Student: The target is the sulfurtransferase TusA from Pseudomonadota: MGAGLPYIRAMDGDHILDARGLRCPLPVLRARKALLALPPGAVLHVLADDPVAVVDLPHFCAEAGHDLLEQADQDRAQRYIIRRGPKAR

The starting antibody Fv, with each chain numbered sequentially, is: VH: EVQLVQSGAEVKKPGSSVKVSCKASGGSSSGNDISWVRQAPGQGLEWMGAILPVWGDTNYAQKFQGRVTITADESTSTAYMELSSLRSEDTAVYYCAREGDIGVFLQYWGQGTLVTVSS VL: NFMLTQPHSVSESPGKTVTISCTRSSGSIRKYVVQWYQQRPGSAPTTVIYESDERPSGVPDRFSGSIDSSSNSASLTISGLKTEDEADYYCQSRGYNFDSLVFGGGTKLTVL

Computed backbone of the complex, before any changes:
């Protein structure tokens, strides 16, 4: 196995968005679209390797009304666990 | 409010290509996806792909990958869908549709463009 | 990769209630929001339900949407049927990768 992808697998019922290789602003735009396709309370895991995402994704969650549950470095990428908020924009 | 106006009907021969335009007016935001959806006569709706015009970010339905190209010109607020290697089963009405700002649904629809492929 | 299956046609009398089903072939219907579109003959579709049970402004409250996890389906219910409700109805959802939209096959509603 190469860098880390298989161990990022979501818990049963969670959703995954693989945004590795994407650069600002695409990880946030893809995450926004994915979260709006999910019902409130659903959990999305985002994989990103853009250094700017470390700032952009937490900022997006705060502005859009989603809960950032976890953010962790993993190999050469980061994993974000986000819960879709009740009134997300 | 937002209005999407498409180019006119076309008649094409098999093996050729068609390019349909979709012009947005009424203060539309380029921050929302524009989708292309087709409907063959007497058939259902079929999603072909989408573009986020401000960044040119595209995605295509697997069935159309390699035959469809979706582009946008921000300066004219116009999106385009080009379908190549046309076959008779590509005869359909082609719609553009824009996602709304609340929820992920196709809120604004163009009037449709009939493309007829016949030999 | 999944399909949304709808009955080909349904019919009911004015004033009655009809329910149109939308069954998801794989993955849970609950995990993704469902939209419903109405298409009258010769017209582009319009949205009647989004986020599984929400109505856009201007859609009468006799249109409602619901999810049934046990049958893995969404439903559009139209009460107090009017002749103007005669149209084709499509459900729509997204899959695992969020990249694509999937429409149901469509249901022709006849109001007799």

Tutor: Every structure and every effect on binding here is a computer prediction, not a measurement.

Student: Does predicted binding survive heavy D33N intact?

Tutor: No, it weakens. Heavy D33, in CDR-H1, forms a salt bridge with target K33. Asparagine keeps the size but drops the charge, which probably explains the loss, though the mutant cannot be placed reliably on the target.

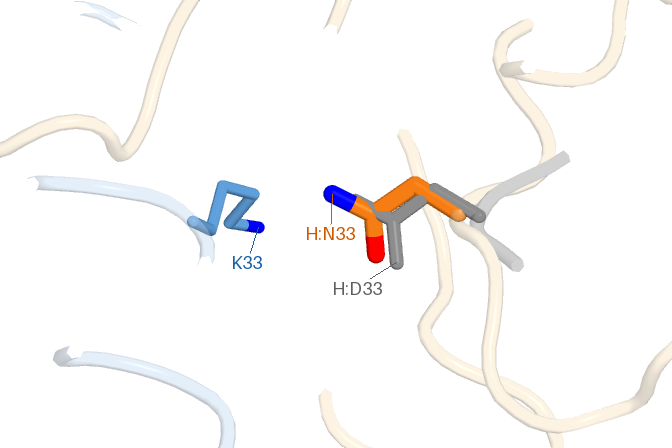
Heavy D33N overlaid on the earlier pose near target K33, with the old side chain gray, the new one orange and target residues blue. The close-ups each come from a single predicted structure, whose polar contacts are dashed; some don't hold up in repeat predictions, and the text doesn't count them.

Student: Comment on whether heavy T58A/D101Y/V104Y favours or disfavours binding.

Tutor: It is predicted to do neither. In CDR-H3, heavy V104 lies against target L36 and A37, while its tyrosine replacement meets target K33 and L36. Heavy 101 gives up a faint touch on target R32, and heavy 58, in CDR-H2, has no lasting contact either way.

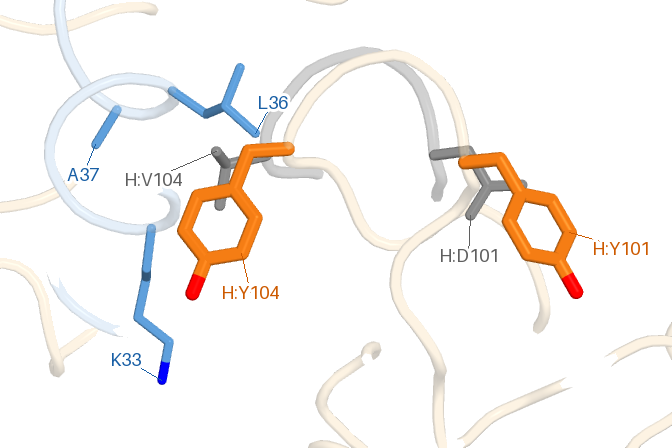
Heavy V104Y and D101Y with target K33, L36 and A37.

Student: Is heavy V104T an upgrade over the working design?

Tutor: No, it's a sideways move in the predictions. Threonine is branched like valine and keeps the packing against target L36 and A37, although light Y32 loses its hydrogen bond to target H15.

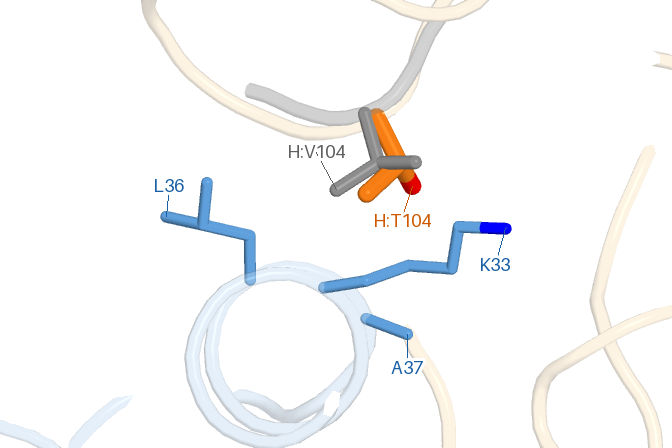
Heavy V104T with target K33, L36 and A37.

Student: Does heavy D33Q with light V33A/Y96F make a better or a worse binder?

Tutor: A far worse predicted binder, with no dependable pose. The mutations put at risk heavy D33's salt bridge, light V33's packing against target A37, L38 and P39, and light Y96's contact with target I16. The lost charge is again a suspect, but the effects can't be separated.

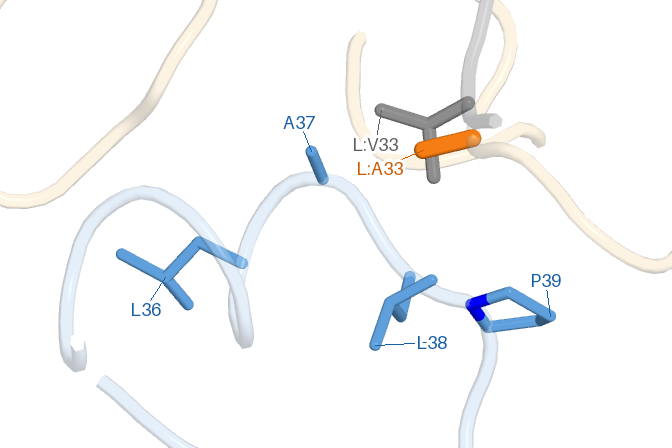
Light V33A with target L36, A37, L38 and P39.

Student: Does binding hold up under light V33F?

Tutor: Yes, it is predicted to stay intact. This CDR-L1 residue still covers target A37, L38 and P39, but the pose shifts and its backbone hydrogen bond to target A37 goes. Among other changes, light E51 loses its salt bridge to target R84 while heavy E99 gains one to target K33, so gains may offset losses.

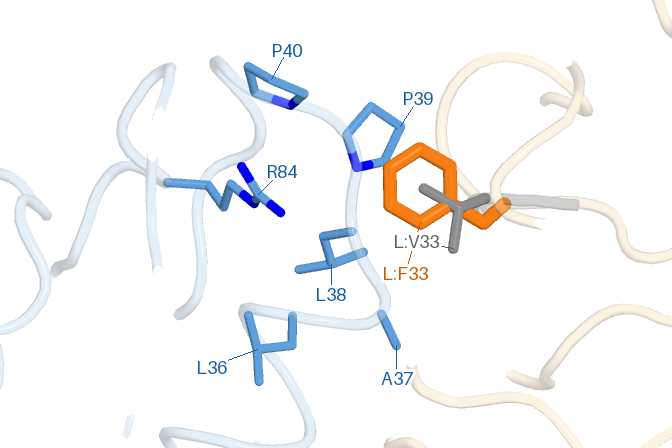
Light V33F with target L36 through P40 and R84.

Student: Does heavy D33N/V104I with light E51N favour or disfavour binding?

Tutor: It strongly disfavours predicted binding, and no reliable pose emerges. Isoleucine adds bulk where valine met the target helix, and the asparagines remove the charges that paired with target K33 and R84. Losing both plausibly costs more than heavy D33N alone.

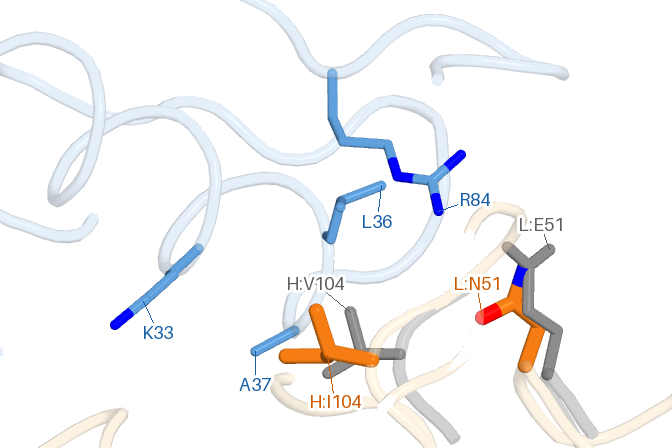
Heavy V104I and light E51N with target K33, L36, A37 and R84.

Student: Is heavy D57S with light V33Y/E51S an upgrade?

Tutor: No, it's a large predicted downgrade. Heavy D57, in CDR-H2, rests on target L26 and pairs with target R30, while light E51, in CDR-L2, pairs with target R84. Serines cannot replace those charges, and tyrosine enlarges light 33. With the pose uncertain, the lost acids are only a likely cause.

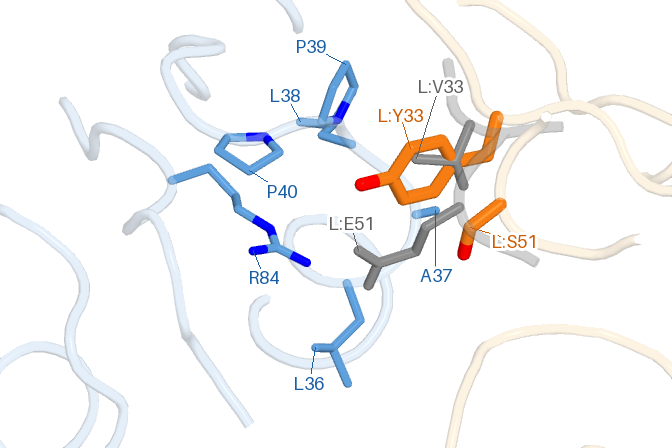
Light V33Y and E51S with target L36 through P40 and R84.

Student: Would light F98P turn this into a better or a worse binder?

Tutor: Neither; predicted binding stays comparable. Light F98, in CDR-L3, sits against target H15, A34 and L38, whereas proline holds no steady contact. The contacts don't explain why that costs so little.

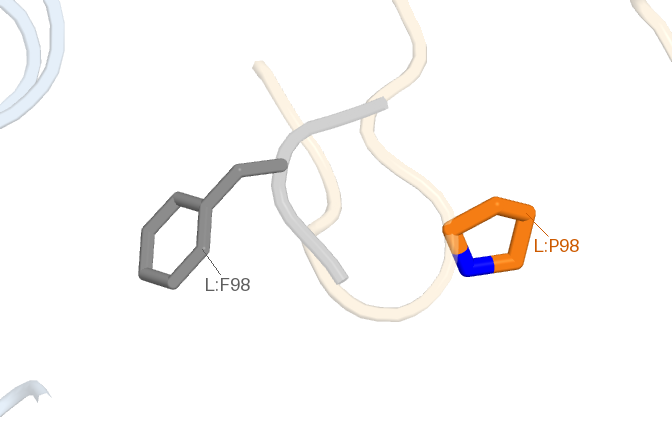
Light F98P, with the old binder overlaid on the new pose.

Student: Does binding survive light Y96V intact?

Tutor: Yes, and it is predicted to improve, so this becomes the working design. The CDR-L3 tyrosine leans on target I16, while valine makes no lasting contact. A smaller residue may suit the loop better, but the contacts give no clear reason.

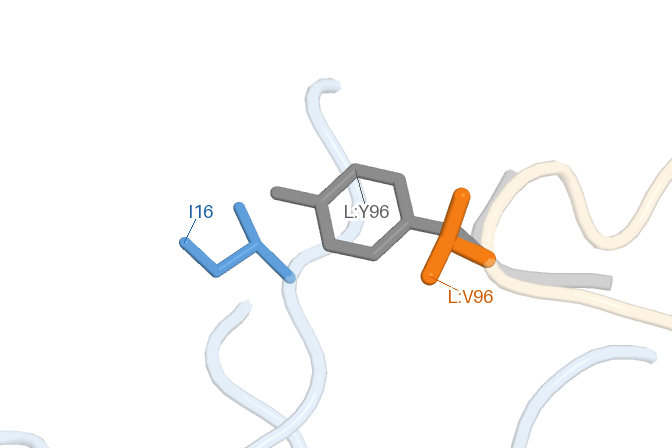
Light Y96V with target I16.

Student: Comment on whether light V33F/E51W/E54W favours binding.

Tutor: It heavily disfavours modelled binding and leaves the pose unresolved. In the working design, light E51 pairs with target R84 and light E54 with target K87. Light V33F alone was tolerated earlier, so suspicion falls on placing bulky, neutral tryptophans against these basic residues.

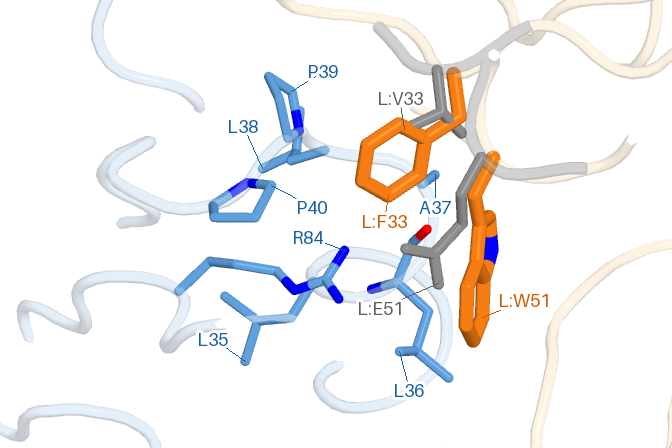
Light V33F and E51W overlaid on the earlier pose, with target L35 through P40 and R84.

Student: Is heavy G100R/D101I/G103L an upgrade over the working design?

Tutor: No, it's a predicted downgrade. The CDR-H3 glycines graze target R32 and L36, and their larger replacements find no steady partner. Heavy 101 trades a backbone hydrogen bond to target R32 for packing. The loop may need glycine's flexibility, or added positive charge may suit this basic helix poorly.

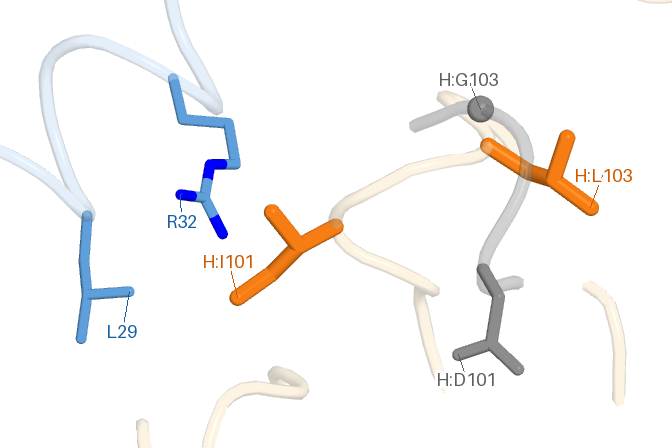
Heavy D101I and G103L with target L29 and R32, the old binder overlaid on the new pose.

Student: Is the binder better or worse with heavy G100Q/V104Q and light K31V?

Tutor: Worse, by prediction. Heavy Q104 keeps target K33 and L36 but loses target A37, and heavy 100 no longer brushes target R32. Light 31 contacts target H15 either way. Replacing heavy G100 is common to this mutant and the previous one, though neither isolates it.

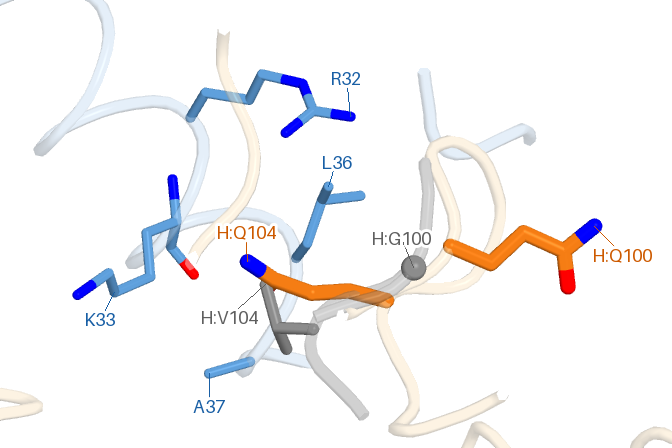
Heavy V104Q and G100Q with target R32, K33, L36 and A37.

Student: Does binding come through light Y32L intact?

Tutor: Yes, intact in the model. The CDR-L1 tyrosine lies against target H15 and L38, while leucine only skims target A37 and P39. Light R94 picks up packing against target K33 and A37, perhaps compensating as heavy V104 loses those contacts and light V33 loses its backbone hydrogen bond.

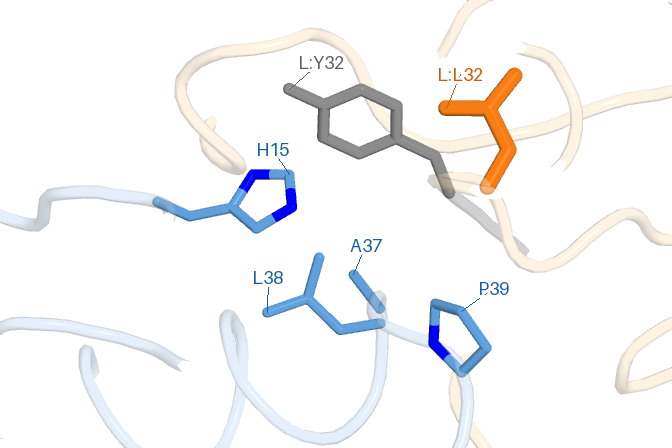
Light Y32L with target H15, A37, L38 and P39.

Student: Does light Y32Q favour or disfavour binding?

Tutor: It favours predicted binding and joins the working design. Glutamine trades the ring's packing for glancing contacts with target H15, A37, L38 and P39. Light R94 gains the same packing as with leucine, but now heavy V104 and light V33 keep their contacts, which may be the difference.

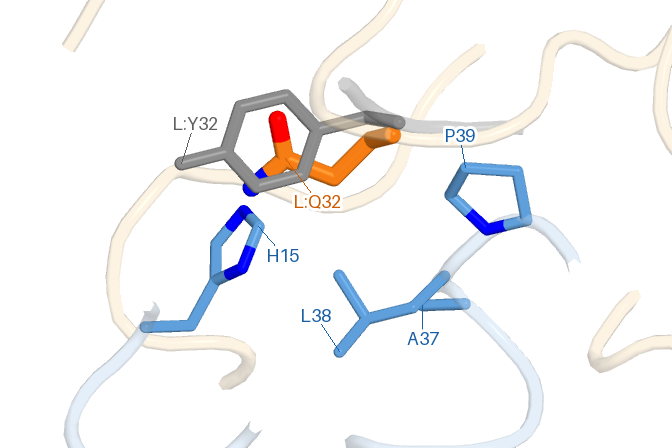
Light Y32Q with target H15, A37, L38 and P39.

Student: Is light F98E an upgrade?

Tutor: No, it's a steep predicted downgrade. Light F98 now nestles against target H15, A34, A37, L38 and L44. Glutamate holds none of these, and new salt bridges elsewhere don't rescue it. Since proline was tolerated in an earlier background, a charge beside this largely hydrophobic patch may matter more than the missing ring.

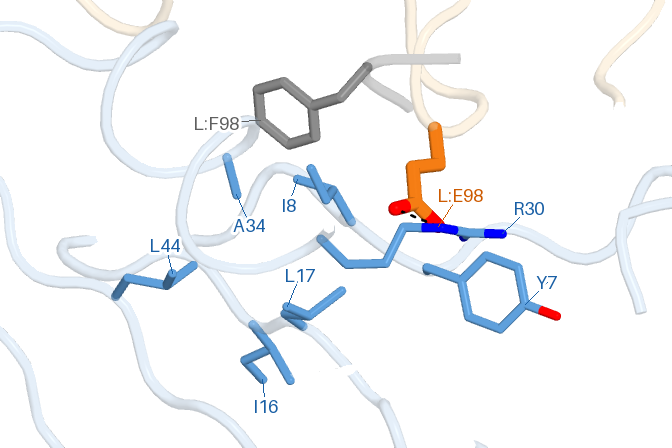
Light F98E with target residues including I16, L17, R30, A34 and L44.

Student: Does light D99F make a better or a worse binder?

Tutor: A worse one, as computed. The CDR-L3 aspartate scarcely reaches target R30, while phenylalanine presses against target L17, R30 and K33. However, heavy N32 loses a hydrogen bond to target R32, and light V33 loses contact with target L38. Those losses, or removing an acid near basic residues, may outweigh the new packing.

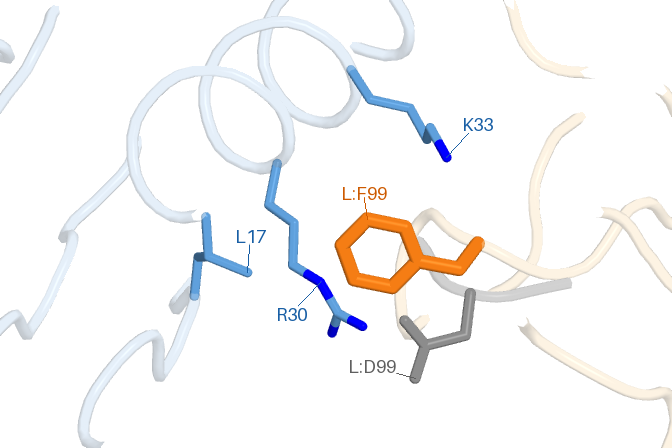
Light D99F with target L17, R30 and K33.

Student: Does binding survive light K31R/Q32Y/R94F intact?

Tutor: Yes, and predicted binding improves, so all three are carried forward. Light K31 had a backbone hydrogen bond with target H15; arginine still packs there and bonds to the backbone of target G13 and D14. The restored light Y32 covers target H15 and L38. Light F94 keeps target A37 while removing a positive charge beside target K33, which gains a salt bridge with heavy E99. Relieved repulsion is plausible, but no single mutation can take the credit.

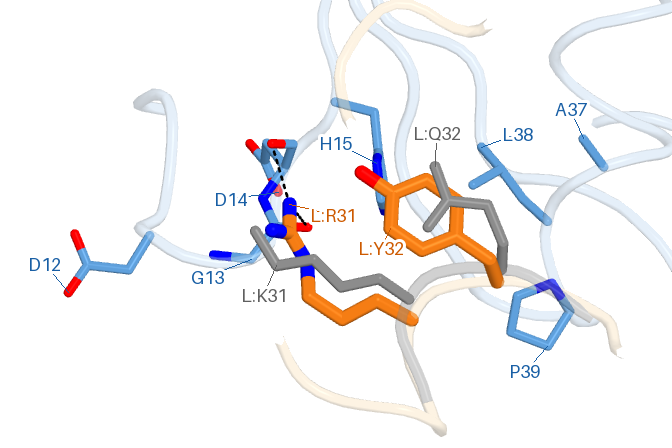
Light K31R and Q32Y with target D12 through H15, A37, L38 and P39.

Student: Comment on whether light R31Q favours or disfavours binding.

Tutor: It does neither in the predictions, so the working design keeps arginine. Glutamine gives up the hydrogen bonds to target G13 and D14 for faint contacts, while heavy L52 gains packing against target R30. Those bonds appear dispensable.

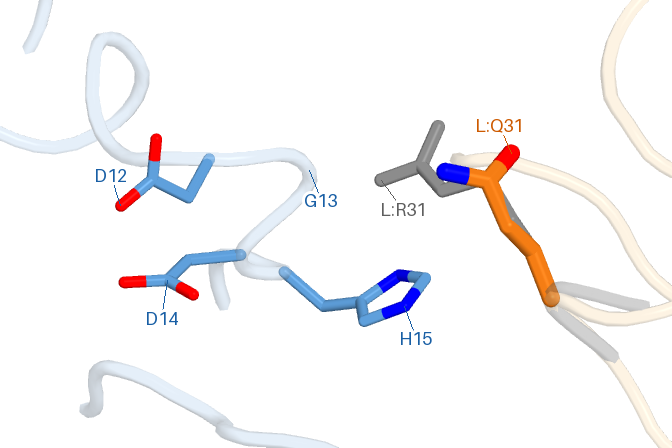
Light R31Q with target D12, G13, D14 and H15.

Student: Which design is best overall?

Tutor: The one carrying light K31R/R94F/Y96V, which is predicted to bind far better than the start and has a confidently modelled interface: VH: EVQLVQSGAEVKKPGSSVKVSCKASGGSSSGNDISWVRQAPGQGLEWMGAILPVWGDTNYAQKFQGRVTITADESTSTAYMELSSLRSEDTAVYYCAREGDIGVFLQYWGQGTLVTVSS VL: NFMLTQPHSVSESPGKTVTISCTRSSGSIRRYVVQWYQQRPGSAPTTVIYESDERPSGVPDRFSGSIDSSSNSASLTISGLKTEDEADYYCQSFGVNFDSLVFGGGTKLTVL

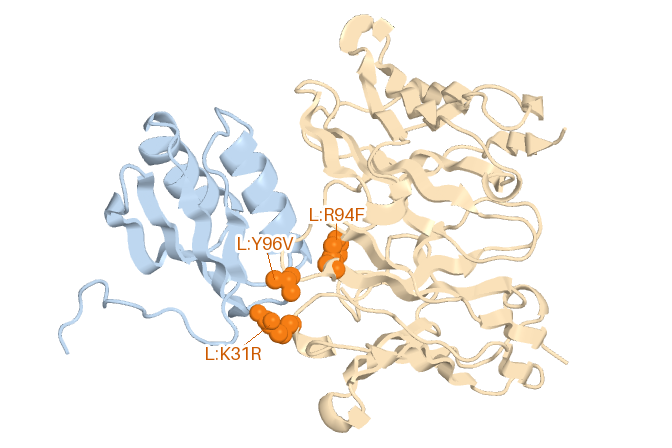
The whole final complex, with the target pale blue, the binder pale orange and side chains that differ from the start as orange spheres.

Student: What does this target want from a binder?

Tutor: The predictions favour acids facing its basic residues: heavy D33, D57 and E99 at target R30 and K33, and light E51, D53 and E54 at target R84 and K87. Of these, only heavy D33 is tested alone. Hydrophobic side chains supply the packing, with heavy L52 and W55 around target L29, and heavy V104 and light V33, F94 and F98 around target A34 to L38.

They also favour valine over tyrosine at light 96, and possibly an uncharged ring at light 94. Heavy 104 and light 31 and 32 accept some variety. Avoid neutralising the paired acids, placing an acid at light 98 or phenylalanine at light 99, and, more tentatively, replacing the CDR-H3 glycines.